Designing a nanobody against the bacterial chaperone NapD

Target, NapD: MENSTITNLCSCIVHTRPENGPEVEKRLNSIPGVEVHGGVDEGKLIVTVEDSEEGSAGDTMMNFNSLEGVVSATLIYHYGGDDLNEEVIREFN

Starting nanobody, numbered sequentially along the chain: QLQLVESGGGLVQAGGSMRLSCAASRNTFILQWGWHRQAPGKQRELVAKILVVRPTYADSVKGRFTISRDNTKNTVYLQMNSLKVEDTAVYYCAAIDVDDMTPYWGQGTQVTVSS

None of these binders was made or tested; structures and outcomes alike are computed predictions.

Problem. In the nanobody, CDR2 Val53 touches target Thr48, and CDR3 Val98 touches target Lys44 and Ile46. Should Val53Ile + Val98Leu be avoided?

Solution. No, it boosts predicted binding and becomes the incumbent, the design to beat. Ile53 adds target Leu9, Leu98 keeps the same partners, and binder Leu51 and Trp105 gain target Ile89 and Phe92, respectively. Larger aliphatic groups may fill the interface better, though neither swap can claim the credit alone.

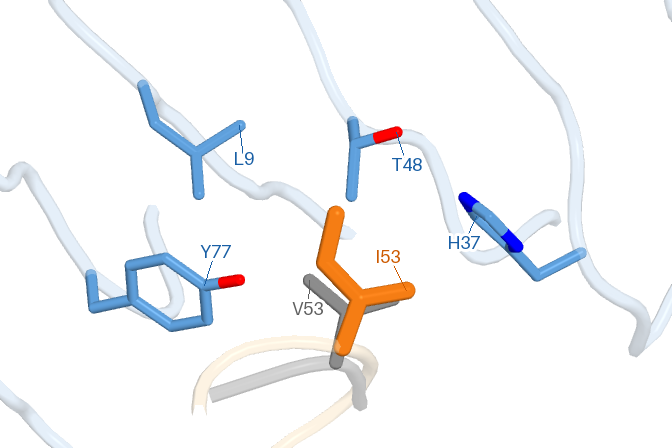
Val53Ile, with the old side chain gray, the new one orange, and target residues including Leu9 and Thr48 blue. Each close-up shows one of several predicted models, with close polar atoms joined by dashes; the text follows the consensus of the predictions, so the two can differ.

Problem. Binder Gln32, in CDR1, rests against target Phe92. Would Gln32Gly be a predicted upgrade?

Solution. No, a large predicted downgrade, with no reliable binding arrangement. In these surroundings, removing the side chain may leave a gap or loosen the loop.

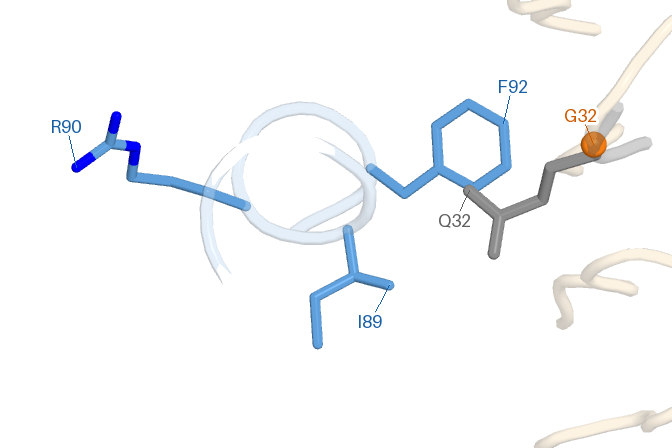
Gln32Gly beside target Ile89 and Phe92.

Problem. Binder Leu31 meets target Ile46 and Ile89, binder Ala94 meets target Phe92, and binder Leu98 meets target Lys44 and Ile46. How would modelled binding shift with Leu31Ile + Ala94Met + Leu98Asn?

Solution. It is expected to weaken sharply, and the nanobody's placement becomes uncertain. Polar asparagine may suit target Ile46 poorly, but any of the swaps could be responsible.

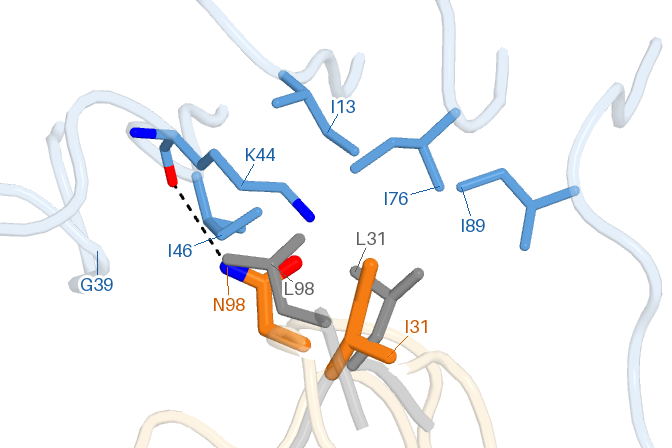
Leu98Asn and Leu31Ile near target Lys44, Ile46 and Ile89.

Problem. Binder Ile53 lies against target Leu9 and Thr48. Does the Ile53Leu design retain less predicted affinity than the incumbent?

Solution. Yes, it is predicted to retain less. Leu53 trades target Leu9 for His37, and both it and binder Arg54 gain backbone hydrogen bonds to target Tyr77. However, binder Leu31 loses target Ile46, while binder Lys49 and Leu51 lose target Glu87. Moving the side chain's branch point seems to shift the wider fit.

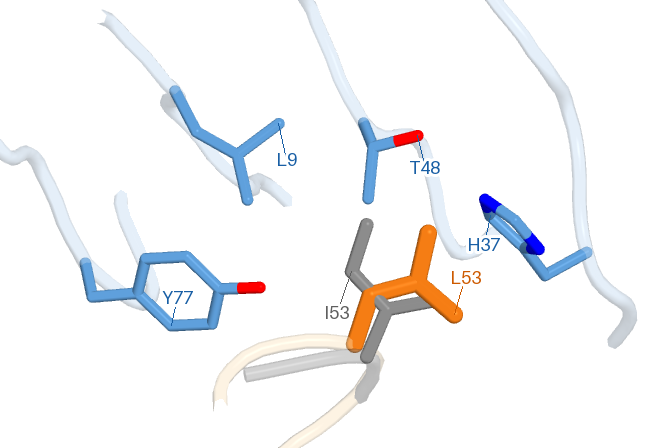
Ile53Leu among target Leu9, His37, Thr48 and Tyr77.

Problem. Binder Arg54, in CDR2, leans on target Tyr77 and Tyr79, and binder Leu98 on target Lys44 and Ile46. Does Arg54Lys + Leu98Lys compromise modelled binding?

Solution. Yes, severely, and no convincing complex emerges. Lys98 may be repelled by target Lys44, although its effect cannot be separated from that of Lys54.

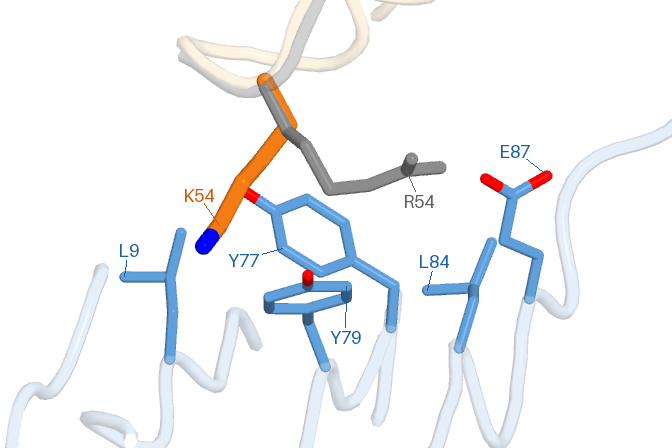
Arg54Lys, laid onto the earlier design's pose, near target Tyr77 and Tyr79.

Problem. Binder Leu98 still contacts target Lys44 and Ile46. Does Leu98Tyr make a weaker predicted binder?

Solution. Yes, far weaker in the prediction, with no dependable pose. A site that accepts valine and leucine probably lacks room for a rigid ring bearing a hydroxyl.

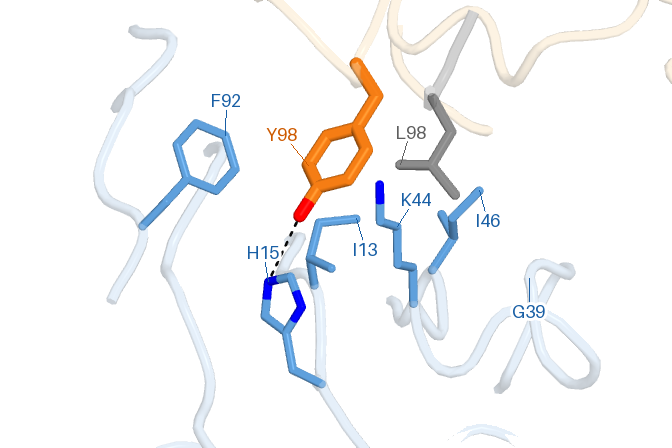
Leu98Tyr near target Ile13, Lys44 and Ile46.

Problem. Binder Arg54 lies along target Tyr77 and Tyr79. Should Arg54Asn be avoided?

Solution. Yes, predicted binding drops steeply and the docking becomes uncertain. Short, polar asparagine probably cannot cover the rings as arginine's hydrocarbon stem can.

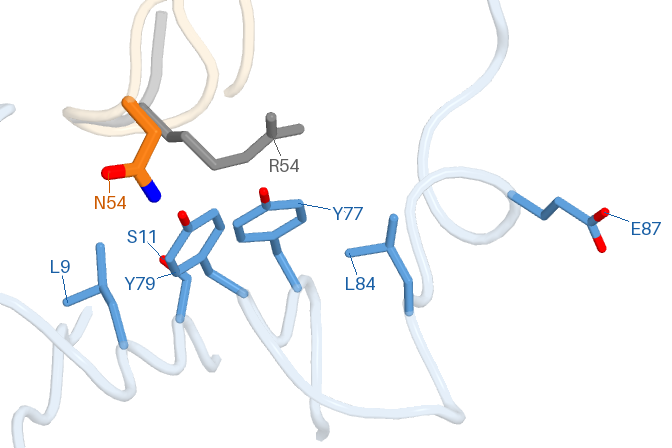
Arg54Asn beside target Tyr77, Tyr79 and Leu84.

Problem. In CDR2, binder Lys49 forms salt bridges with target Glu87 and Glu91, while binder Val52 nestles against target His37, Ile46 and Tyr77. Suppose the nanobody takes on Lys49Asn + Val52Gln. Is that an upgrade?

Solution. No, a major predicted downgrade, without a credible bound structure. Losing the charge pairs, putting an amide in a largely nonpolar site, or both could explain it.

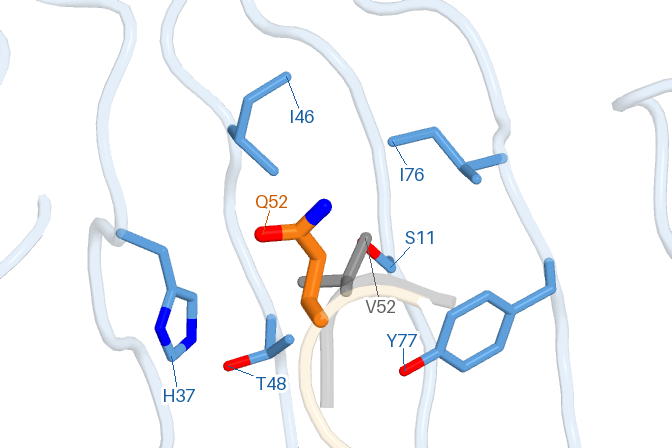
Val52Gln, overlaid on the earlier design's pose, with target His37, Ile46 and Tyr77.

Problem. Binder Leu31 touches target Ile46 and Ile89, binder Ala95 grazes target Phe92, and binder Leu98 touches target Lys44 and Ile46. How would computed binding shift with Leu31Tyr + Ala95Val + Leu98Phe?

Solution. It is expected to weaken greatly, leaving the interface unresolved. Every swap adds bulk, so crowding is plausible, and the ring at binder position 98 recalls Leu98Tyr.

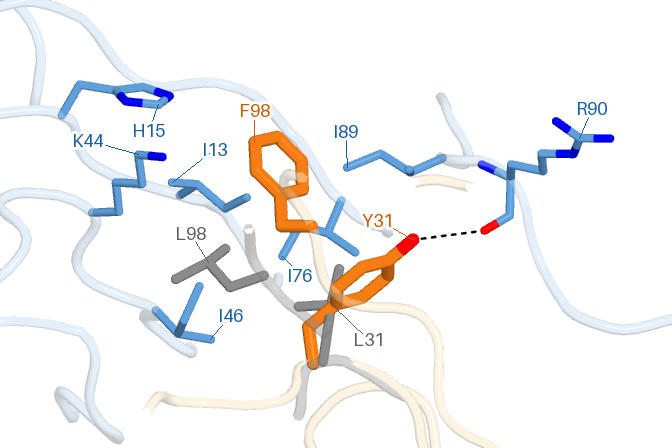
Leu98Phe and Leu31Tyr near target Lys44, Ile46 and Ile89.

Problem. Binder Arg54 still rests on target Tyr77 and Tyr79. Does the Arg54Leu design retain less predicted affinity than the incumbent?

Solution. No, it is predicted to hold more, and becomes the incumbent. Leu54 touches the same tyrosines. Together with the asparagine result, this suggests that the rings favor nonpolar surface and need no positive charge.

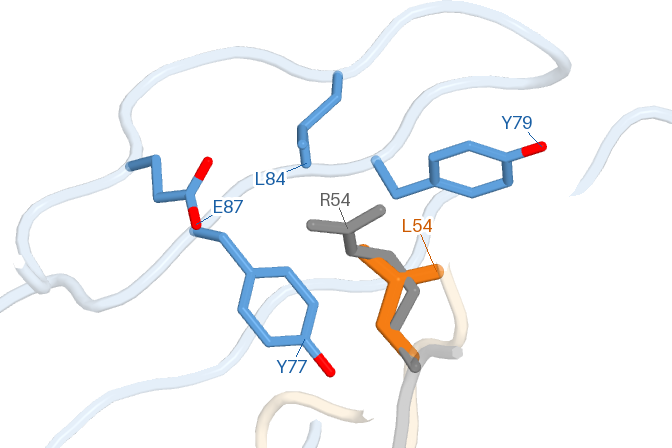
Arg54Leu beside target Tyr77 and Tyr79.

Problem. In CDR3, binder Ala95 skims target Phe92, and binder Pro103 skims target Phe92 and Asn93. Does Ala95Trp + Pro103Leu compromise modelled binding?

Solution. Yes, the prediction is worse. Leu103 and binder Lys49 now press against target Phe92, while Trp95 hardly reaches it. These contacts do not explain the loss; the swaps may strain the loop.

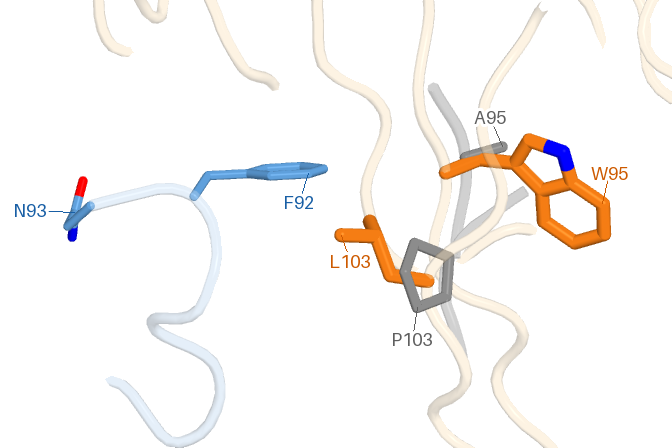
Pro103Leu and Ala95Trp near target Phe92 and Asn93.

Problem. Binder Gln32 sits against target Phe92. Does Gln32Phe make a weaker predicted binder?

Solution. Yes, it is modelled as much weaker and cannot be placed reliably. The added ring may compete for the space that target Phe92 occupies.

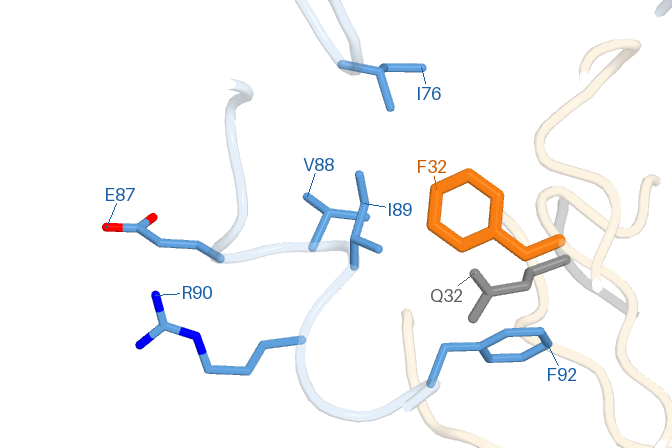
Gln32Phe near target Ile89 and Phe92.

Problem. Binder Leu51, in CDR2, touches target Ile76, Tyr77 and Ile89, with a backbone hydrogen bond to Tyr77. Should Leu51Val be avoided?

Solution. Not necessarily; it is predicted to be roughly neutral, and the incumbent stays. Val51 loses the isoleucines but keeps its packing and hydrogen bond with target Tyr77, suggesting that these matter more.

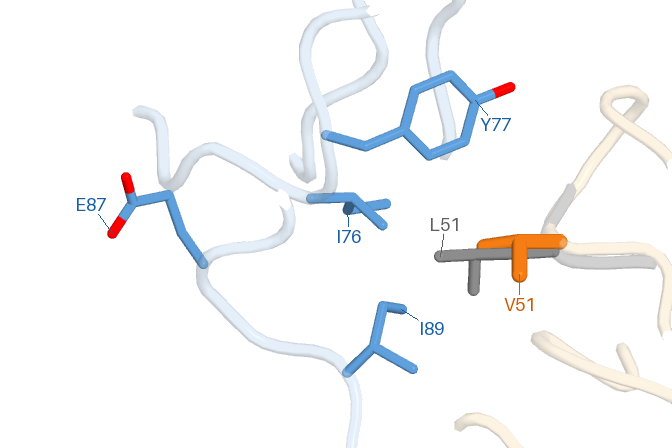
Leu51Val among target Ile76, Tyr77 and Ile89.

Problem. Binder Gln32 and CDR3 Ile96 both contact target Phe92, which binder Ala95 only brushes. Would Gln32Gly + Ala95Gly + Ile96Leu be an upgrade?

Solution. Yes, a predicted upgrade, and the new incumbent. Leu96 reaches target Ile89 as well as Phe92, which the glycines scarcely touch. Binder Lys49 gains a hydrogen bond to target Asn93, binder Leu54 reaches target Leu9, and binder Asp99 gains a backbone hydrogen bond to target Lys44. The glycines may let the loops settle around Leu96, though no swap is isolated here. Gln32Gly alone fares badly in an earlier design, so its effect appears to depend on context.

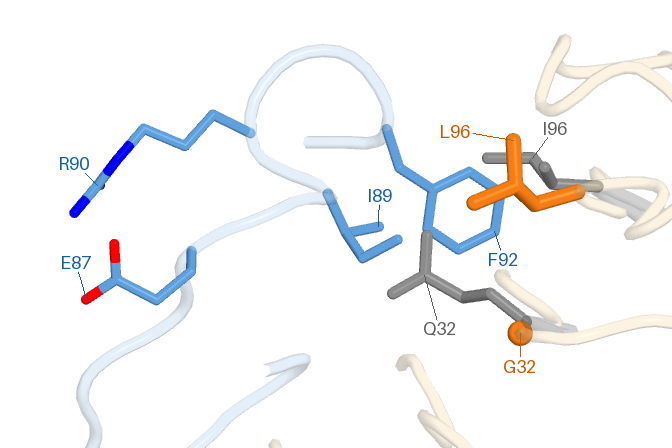
Ile96Leu and Gln32Gly beside target Ile89 and Phe92.

Problem. Binder Leu96 contacts target Ile89 and Phe92. Binder Asp99 has a backbone hydrogen bond to target Lys44 and sits near target Glu42, another negative residue. How would computed binding shift with Leu96Tyr + Asp99Glu?

Solution. It is expected to weaken drastically. Neither new residue keeps a consistent contact with NapD. Tyrosine may be too bulky, and glutamate preserves the potentially repulsive charge, but the blame cannot be divided.

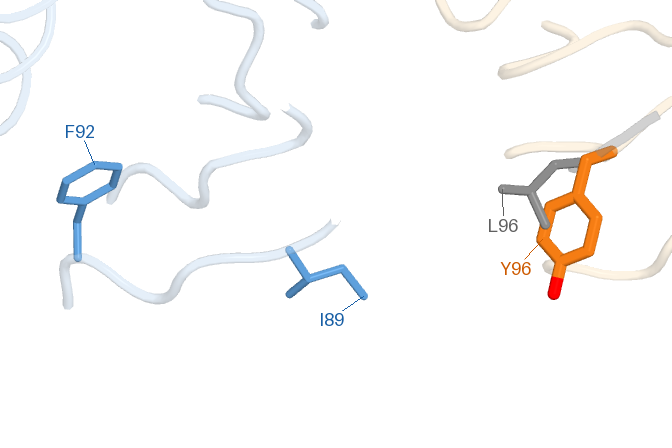
Leu96Tyr with target Ile89 and Phe92.

Problem. Binder Val52 sits among target His37, Ile46 and Tyr77. Does the Val52Ser design retain less predicted affinity than the incumbent?

Solution. Yes, far less is predicted, with no trustworthy pose. Small, polar serine probably gives up hydrophobic packing, consistent with the poor showing of the design carrying Val52Gln.

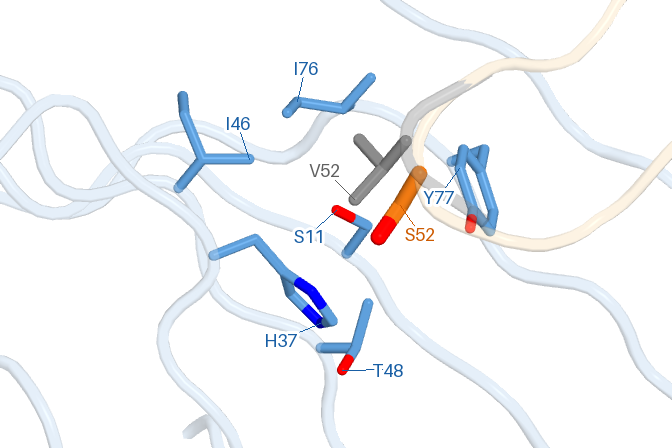
Val52Ser, laid onto the earlier design's pose, among target His37, Ile46 and Tyr77.

The best design carries Gln32Gly + Val53Ile + Arg54Leu + Ala95Gly + Ile96Leu + Val98Leu. It is predicted to bind far better than the start, with moderate confidence in the modelled interface.

Its sequence: QLQLVESGGGLVQAGGSMRLSCAASRNTFILGWGWHRQAPGKQRELVAKILVILPTYADSVKGRFTISRDNTKNTVYLQMNSLKVEDTAVYYCAGLDLDDMTPYWGQGTQVTVSS

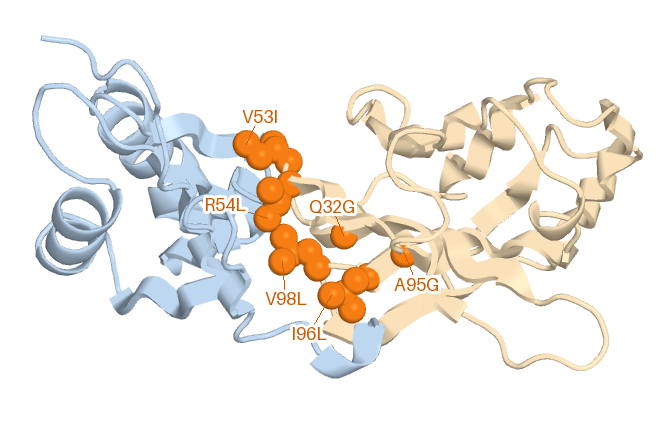
The final complex, with NapD pale blue, the nanobody pale orange, and side chains that differ from the start as orange spheres.

Against NapD, the predictions favor medium-sized aliphatic side chains. In CDR2, binder Val52 covers target His37, Ile46 and Tyr77, binder Ile53 covers target Leu9 and Thr48, and binder Leu54 covers target Leu9, Tyr77, Tyr79 and Leu84. Binder position 51 accepts leucine or valine, each keeping the backbone hydrogen bond to target Tyr77. Binder Phe29, Leu31 and Leu98 gather around target Ile46. Binder Leu96, favored together with glycines at 32 and 95, holds target Ile89 and Phe92, while binder Lys49 supplies a salt bridge to target Glu86.

The predictions argue against serine at binder position 52, leucine at 53, asparagine at 54, and aromatic rings at 32 or 98. Polar residues at 98 and tyrosine at 96 also look unfavorable, although that evidence comes only from combined swaps.